The nanobody in this study covers a patch of a bacterial glutaredoxin where a loop runs into a helix. A proline and a tyrosine lie at its centre, with lysines, an arginine and neighbouring polar loops around them.

Target sequence: MENLILYYKPTCPYCKKVQRFMGKNGIDIEMRNIDENESIKNELIEKGGKNQVPCLLIEGKAMYESSDIIDYLKENLVK

Starting nanobody: QLQLQESGPGLVKPSETLSLTCTVSGGSVTSSGYLWGWIRQPPGKGLEWIGHIDSSGRTDYEPSLENRVTISVDTSKNQFSLKLSSVTAADTAVYYCARWEEGIVEEHRGQGTLVTVSS

Folding the sequences together gives this model.
């Protein structure tokens, strides 16, 4: 089972782009809001190396950039 | 140093149009690589993205609002604006104008202005 986590920020339009793609395609993965508390933001920085959203964590490895994330989800989770 | 300042009426009657302007100083609304737009926070709720416009004039809006929202730019005044039509009490919120840049996690926001929808 592939372990996917999306780090996001509610006011980020690039995050919204990813979320709309997921909604359109019925993709439901774990979501972590970096504005909810400092430990989530620190987790993002530790695992990804950057304070940047959106970030898709794929089996513990970070992928940044909304277009790359959408391509990954399209190729791997949309049949 | 970039500054964003909201202006407009604080009270709007139901069914009318909410209209706000954001004045930009320390930067230009025509600069490429930025999104300019609006966020709101209804009482007791979290921040909600409304929409944005880029330097080419392309817009993107929150789907639940897109029928009622228009964001536009006045380059001669270095301003951008929000019009939200057919308002109800649900549109009462603190409204913020904002600038986003990809790769920068924190948007730059104005101080916010309370708009109350009340008869």

The structures and effects on binding described here may be plausible, but all are computed rather than measured. Numbering is sequential along each chain, not by an antibody scheme. Mutated residues always belong to the binder, and the partners they touch to the target.

The first variant changes two CDR3 residues, Trp100 to Phe and Val105 to Ile. The tryptophan rests on Pro13 and hydrogen-bonds to the Thr11 backbone, while the valine touches Asn51. The pair is predicted to be harmless but no improvement, so the start remains the running best. Phe100 loses the hydrogen bond, whereas Ile105 adds Ile34, Val53 and a backbone hydrogen bond to Lys9. Loss and gain may cancel.

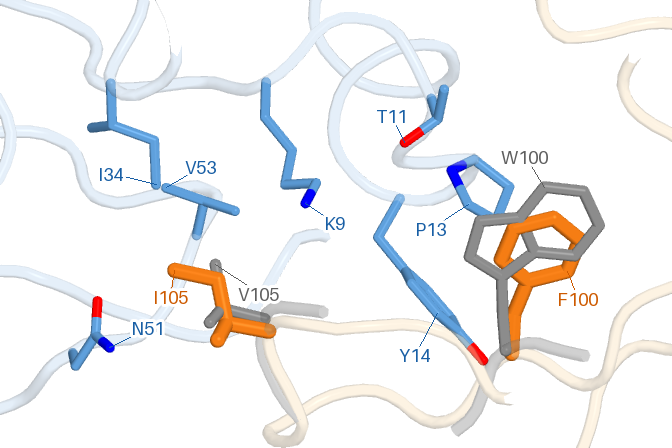
Trp100 to Phe and Val105 to Ile, with old side chains gray, new ones orange, and target residues including Thr11, Pro13 and Asn51 blue. Dashes in these pictures mark polar contacts in a single prediction; the text follows the consensus of the predictions, so the two can differ.

Next, Trp100 to Lys accompanies Gly103 to Gln and Glu107 to Leu. The glycine grazes Gln52, and the glutamate forms a salt bridge with Lys9 and a hydrogen bond with Thr11. Predicted affinity decreases sharply, and no reliable binding arrangement emerges. Losing both an aromatic surface and a charge pair is a plausible cause.

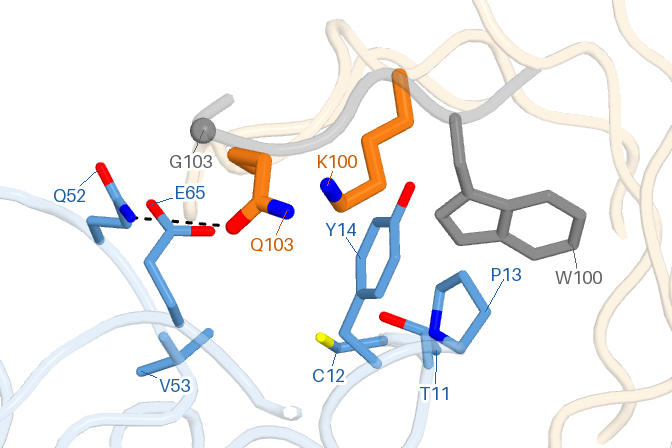
Trp100 to Lys and Gly103 to Gln, near target Thr11, Pro13 and Gln52.

Asp60 to Tyr replaces a CDR2 residue paired with Arg20, while Glu101 to Leu replaces one that only brushes Tyr14. The variant is predicted to destabilize the complex. Its placement is uncertain, but removing two acids may suit this basic patch poorly.

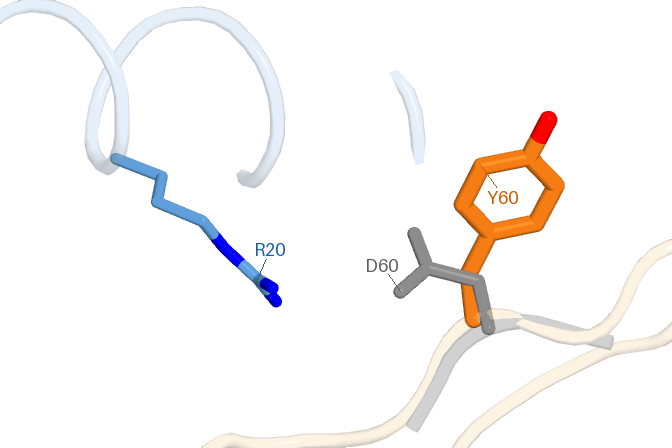
Asp60 to Tyr, beside target Arg20.

Another variant combines Asp60 to Met, Ile104 to Glu and Glu106 to Asp. Asp60 pairs with Arg20, Ile104 has no lasting partner, and Glu106 bridges to Lys9 and Lys41 but lies near the target's Asp35. Predicted affinity increases, making this the running best. Met60 lies against Lys16, Lys17 and Arg20, whose long hydrocarbon stems probably suit a flexible, nonpolar neighbour. The shorter Asp106 keeps Lys9 while leaving both Lys41 and the like-charged Asp35, and binder Val105 gains a backbone hydrogen bond to Lys9. Glu104 finds no steady partner. The individual contributions cannot be separated.

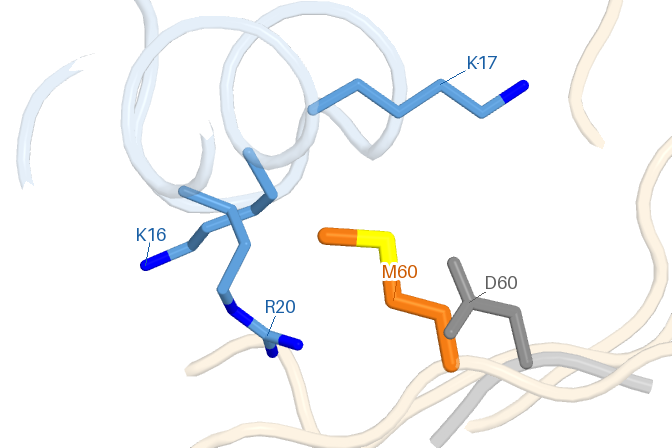
Asp60 to Met, with target Lys16, Lys17 and Arg20.

On this background come Met60 to Val, Gly103 to Pro and Val105 to Ala, at residues touching the basic helix, Gln52, and Lys9 and Asn51, respectively. Together they are predicted to be very harmful. The binder shifts, Val60 scarcely reaches Arg20, and Ala105 meets Tyr14 instead. Binder Tyr61 and Glu102 lose backbone hydrogen bonds to Arg20 and Tyr14. Shorter side chains and a proline-stiffened loop could both contribute.

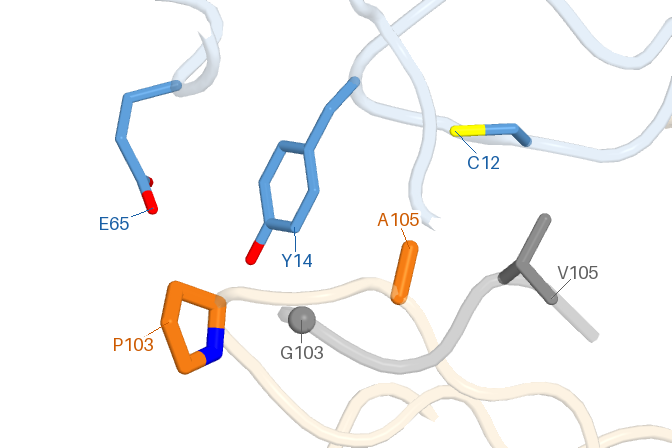
Gly103 to Pro and Val105 to Ala, near target Tyr14 and Glu65, with the old binder overlaid on the new pose.

Leu35, in CDR1, sits against Pro13 and Tyr14. Leu35 to Tyr is joined by Val105 to Trp and Asp106 to Ala, both at residues that engage Lys9. Predicted affinity decreases steeply, with no clear docking position. The larger rings may crowd the interface just as a salt bridge is removed.

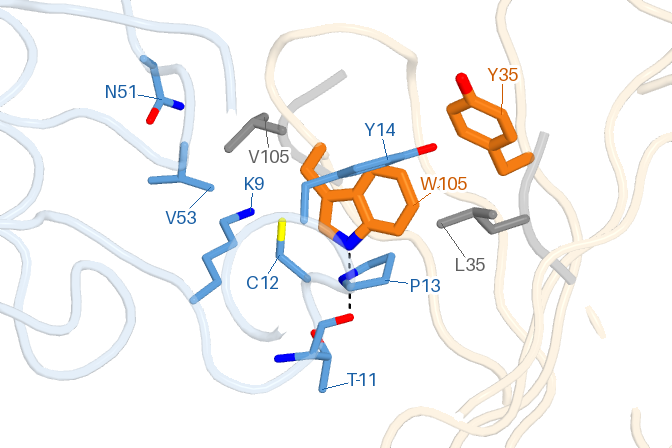
Leu35 to Tyr and Val105 to Trp, with target Lys9, Pro13, Tyr14 and Asn51.

Met60 to Thr and Asp106 to Glu revisit the helix and Lys9 contacts, alongside Glu102 to Gln. Glu102 hydrogen-bonds to Tyr14 and Ser66 but sits near the like-charged Glu65. The combination is predicted to be harmful. Gln102 gains a hydrogen bond to Glu65 at the expense of those to Ser66, Thr60 hardly meets Arg20, and Glu106 again approaches Asp35. Relieving one repulsion apparently cannot repay these costs.

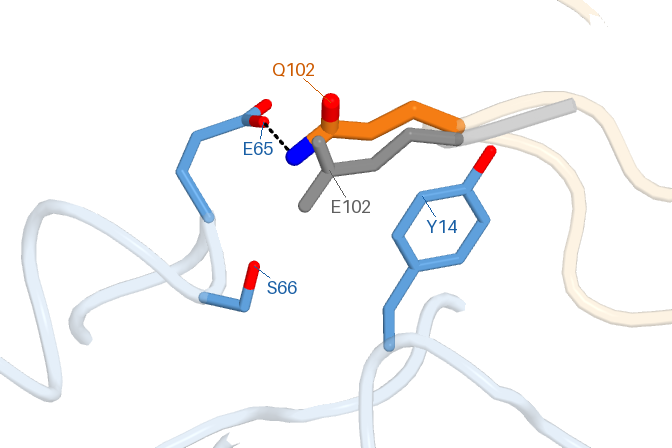
Glu102 to Gln, among target Tyr14, Glu65 and Ser66.

Met60 to Trp and Trp100 to Leu alter the residues covering the basic helix and the Thr11–Pro13 stretch. They are predicted to destabilize the complex greatly, and the binder cannot be placed reliably. Leucine lacks the indole's hydrogen-bond donor, and a rigid ring at 60 may fit less readily than methionine.

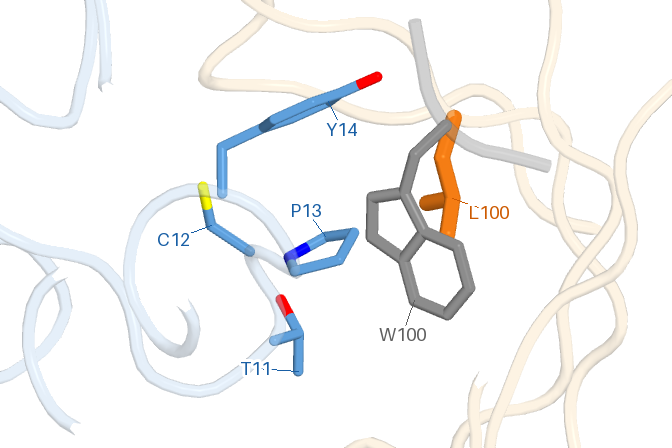
Trp100 to Leu, beside target Thr11, Pro13 and Tyr14.

Ser32 to Arg and Glu101 to Asp are peripheral: the serine has no regular partner, and the glutamate skims Tyr14. Predicted affinity decreases. Neither new residue adds a contact, and binder Tyr61 loses its backbone hydrogen bond to Arg20. The local contacts offer no clear explanation.

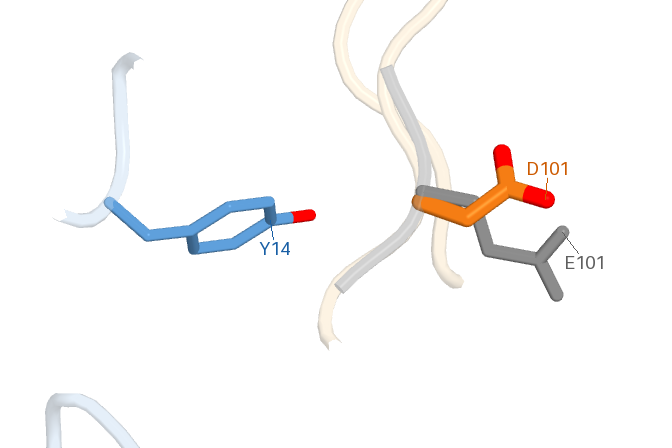
Glu101 to Asp, next to target Tyr14.

Gly103 to Ile, Val105 to Leu and Asp106 to Ala make the CDR3 segment facing Gln52, Asn51 and Lys9 more hydrophobic. The result is predicted to be severely harmful, with no dependable bound structure. Alanine cannot keep the salt bridge, and a branched residue may restrict a loop shape that glycine permits.

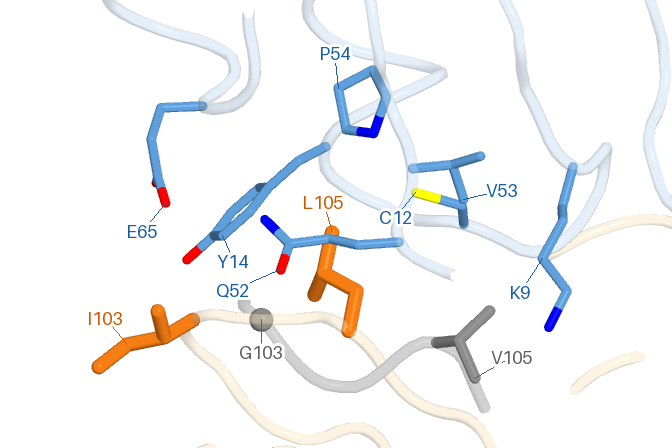
Gly103 to Ile and Val105 to Leu, near target Lys9, Gln52 and Val53.

His52 to Glu changes a CDR2 residue lying on Pro13. With it come Met60 to Asp, at the basic helix, and Gly103 to Leu, beside the target's Gln52. Predicted affinity decreases markedly, and the binding geometry is unresolved. A charge against the nonpolar proline could be costly, as could losing the methionine and glycine.

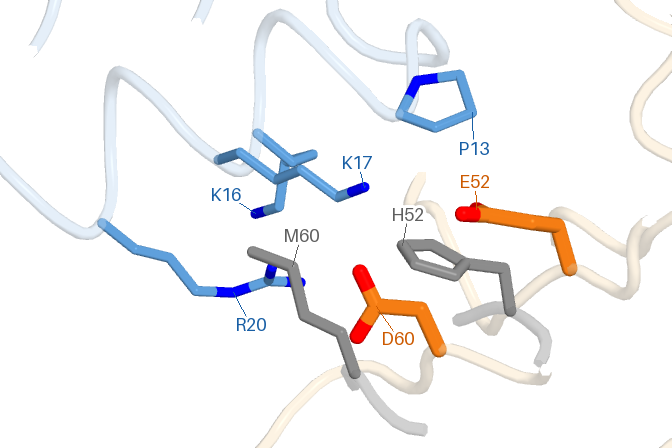
His52 to Glu and Met60 to Asp, with target Pro13, Lys16, Lys17 and Arg20.

Leu35 to Ala, Trp100 to Phe and Glu102 to Lys all affect residues surrounding Pro13 and Tyr14. This variant is predicted to destabilize the complex strongly and yields no convincing fit. Smaller side chains probably uncover the central rings, while lysine may disrupt the bonds to Ser66.

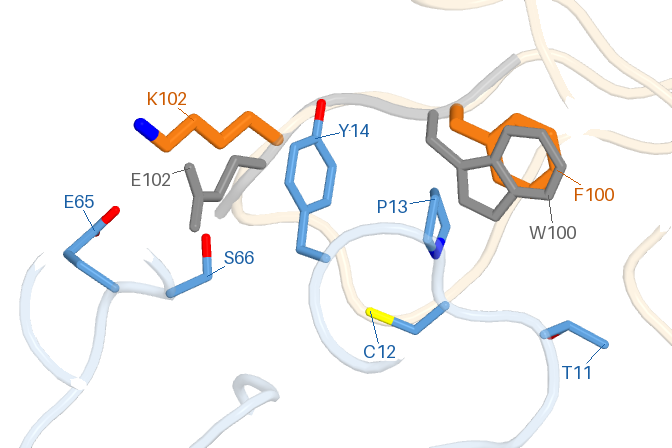
Trp100 to Phe and Glu102 to Lys, near target Pro13, Tyr14, Glu65 and Ser66.

Gly33 to Glu is paired with Glu101 to Asp, both at positions that lightly touch Tyr14. The pair is predicted to stabilize the complex substantially and is carried into the running best. The new residues still only graze Tyr14, but binder Trp100 gains a backbone hydrogen bond to it, and binder Glu102 gains one to Gln52 and settles against Glu65. The benefit may therefore be indirect, through better seating of CDR3. Since Asp101 fares worse alongside Arg32, it cannot simply take the credit.

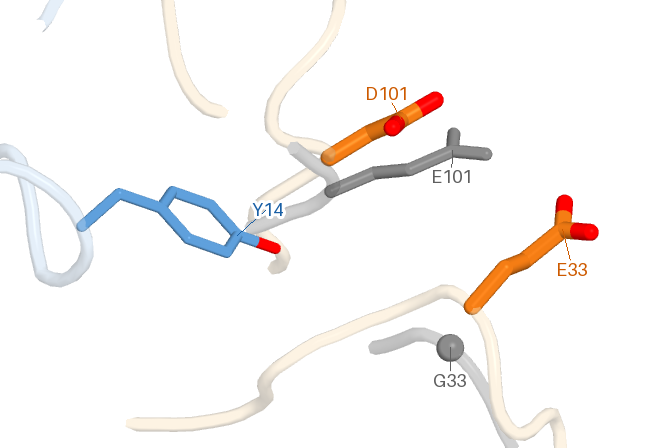
Gly33 to Glu and Glu101 to Asp, around target Tyr14.

From this design, Gly103 to Ala and Asp106 to Phe change the residue skirting Gln52 and an acid paired with Lys9. Predicted affinity decreases greatly, leaving no trustworthy placement. Even a methyl group may hinder the loop, although the missing salt bridge could equally be responsible.

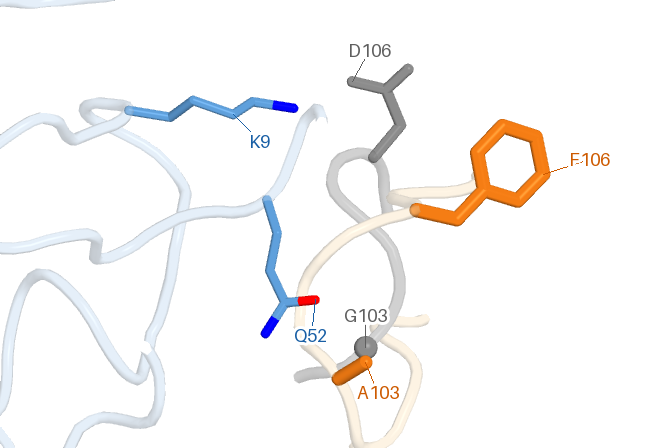
Gly103 to Ala and Asp106 to Phe, with target Lys9 and Gln52.

Trp100 to Phe and Val105 to Ile return, now with Asp101 to Glu. Here Trp100 engages Thr11, Pro13 and Tyr14, Val105 meets Lys9 and Asn51, and Asp101 brushes Tyr14. The mutations are predicted to be harmful. Ile105 adds Ile34, Gln52 and Val53, but Phe100 cannot bond to Thr11, binder Glu102 loses its bond to Gln52, and binder Glu107 its bridge to Lys9. The polar losses seem to outweigh the extra packing.

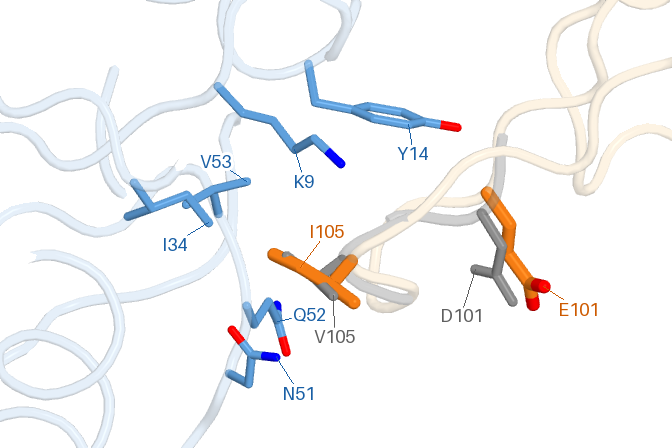
Val105 to Ile and Asp101 to Glu, near target Tyr14, Ile34, Asn51 and Val53.

A related variant alters the same contacts through Trp100 to Phe, Asp101 to Glu and Val105 to Ser. Against the running best, it is predicted to be very harmful. The bonds from position 100 to Thr11 and from Glu102 to Gln52 again disappear, and Ser105 keeps just Lys9 and Asn51. Only position 105 differs from the preceding variant, suggesting that nonpolar bulk serves better there than a small hydroxyl side chain.

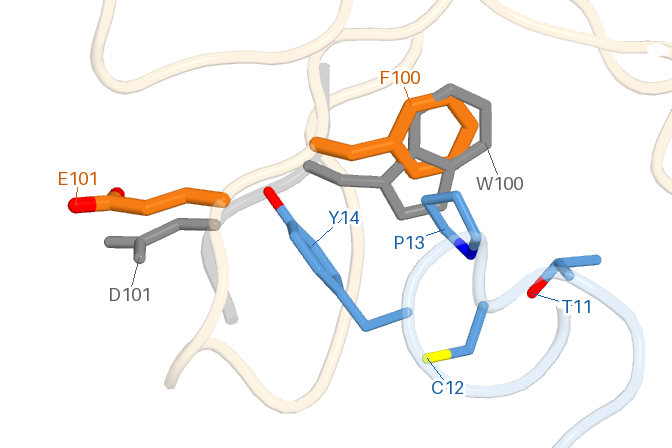
Trp100 to Phe and Asp101 to Glu, beside target Thr11, Pro13 and Tyr14.

Glu33 to Pro, Val105 to Thr and Asp106 to Phe replace a glancing neighbour of Tyr14 and two partners of Lys9. Predicted affinity decreases sharply. Thr105 hydrogen-bonds to the Asn51 and Val53 backbones, and Phe106 leans on Lys9 and Asn51, but the salt bridge is gone and binder Trp100 and Glu102 lose their hold on Tyr14. New contacts at the edge may draw CDR3 away from the centre.

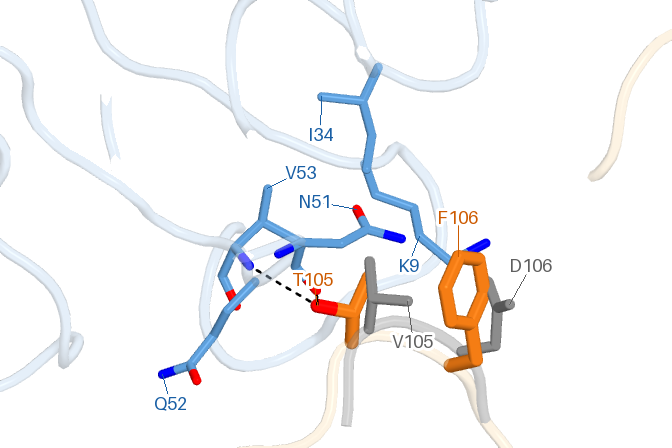
Val105 to Thr and Asp106 to Phe, with target Lys9, Asn51 and Val53.

The best design overall carries Gly33 to Glu, Asp60 to Met, Glu101 to Asp, Ile104 to Glu and Glu106 to Asp. Its predicted affinity is far above that of the start, though the modelled interface is only moderately certain.

Final nanobody: QLQLQESGPGLVKPSETLSLTCTVSGGSVTSSEYLWGWIRQPPGKGLEWIGHIDSSGRTMYEPSLENRVTISVDTSKNQFSLKLSSVTAADTAVYYCARWDEGEVDEHRGQGTLVTVSS

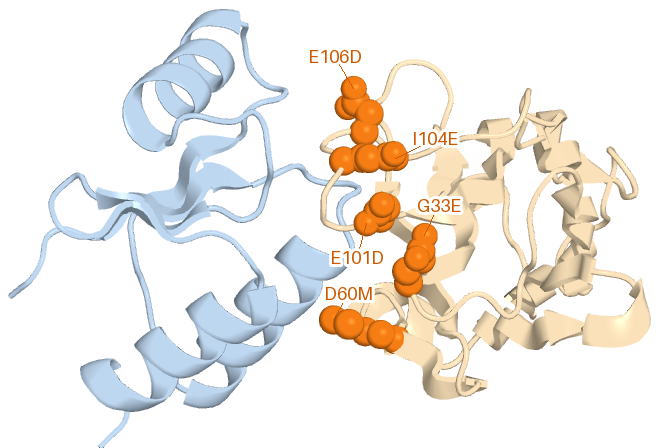
The final complex, with the target pale blue, the binder pale orange and side chains that differ from the start as orange spheres.

The predictions favor a binder that covers the target's Thr11, Pro13 and Tyr14 with nonpolar and aromatic side chains: Leu35, His52 and Trp100, supported by framework Ile39, Leu47 and Trp49. Around this core they favor acids, with binder Asp106 and Glu107 facing Lys9, Glu62 facing Lys16, and Glu102 bonding to Ser66. A long, flexible, nonpolar residue at binder position 60 appears to suit the basic helix, and a modest hydrophobic one at 105 the surface near Asn51. Binder Glu33 and Asp101 are favored as a pair, despite little direct contact.

The predictions disfavor replacing binder Gly103, removing the charge at 106 or 107, and trading central hydrogen bonds for peripheral packing, though each of these cautions rests on variants carrying several mutations at once.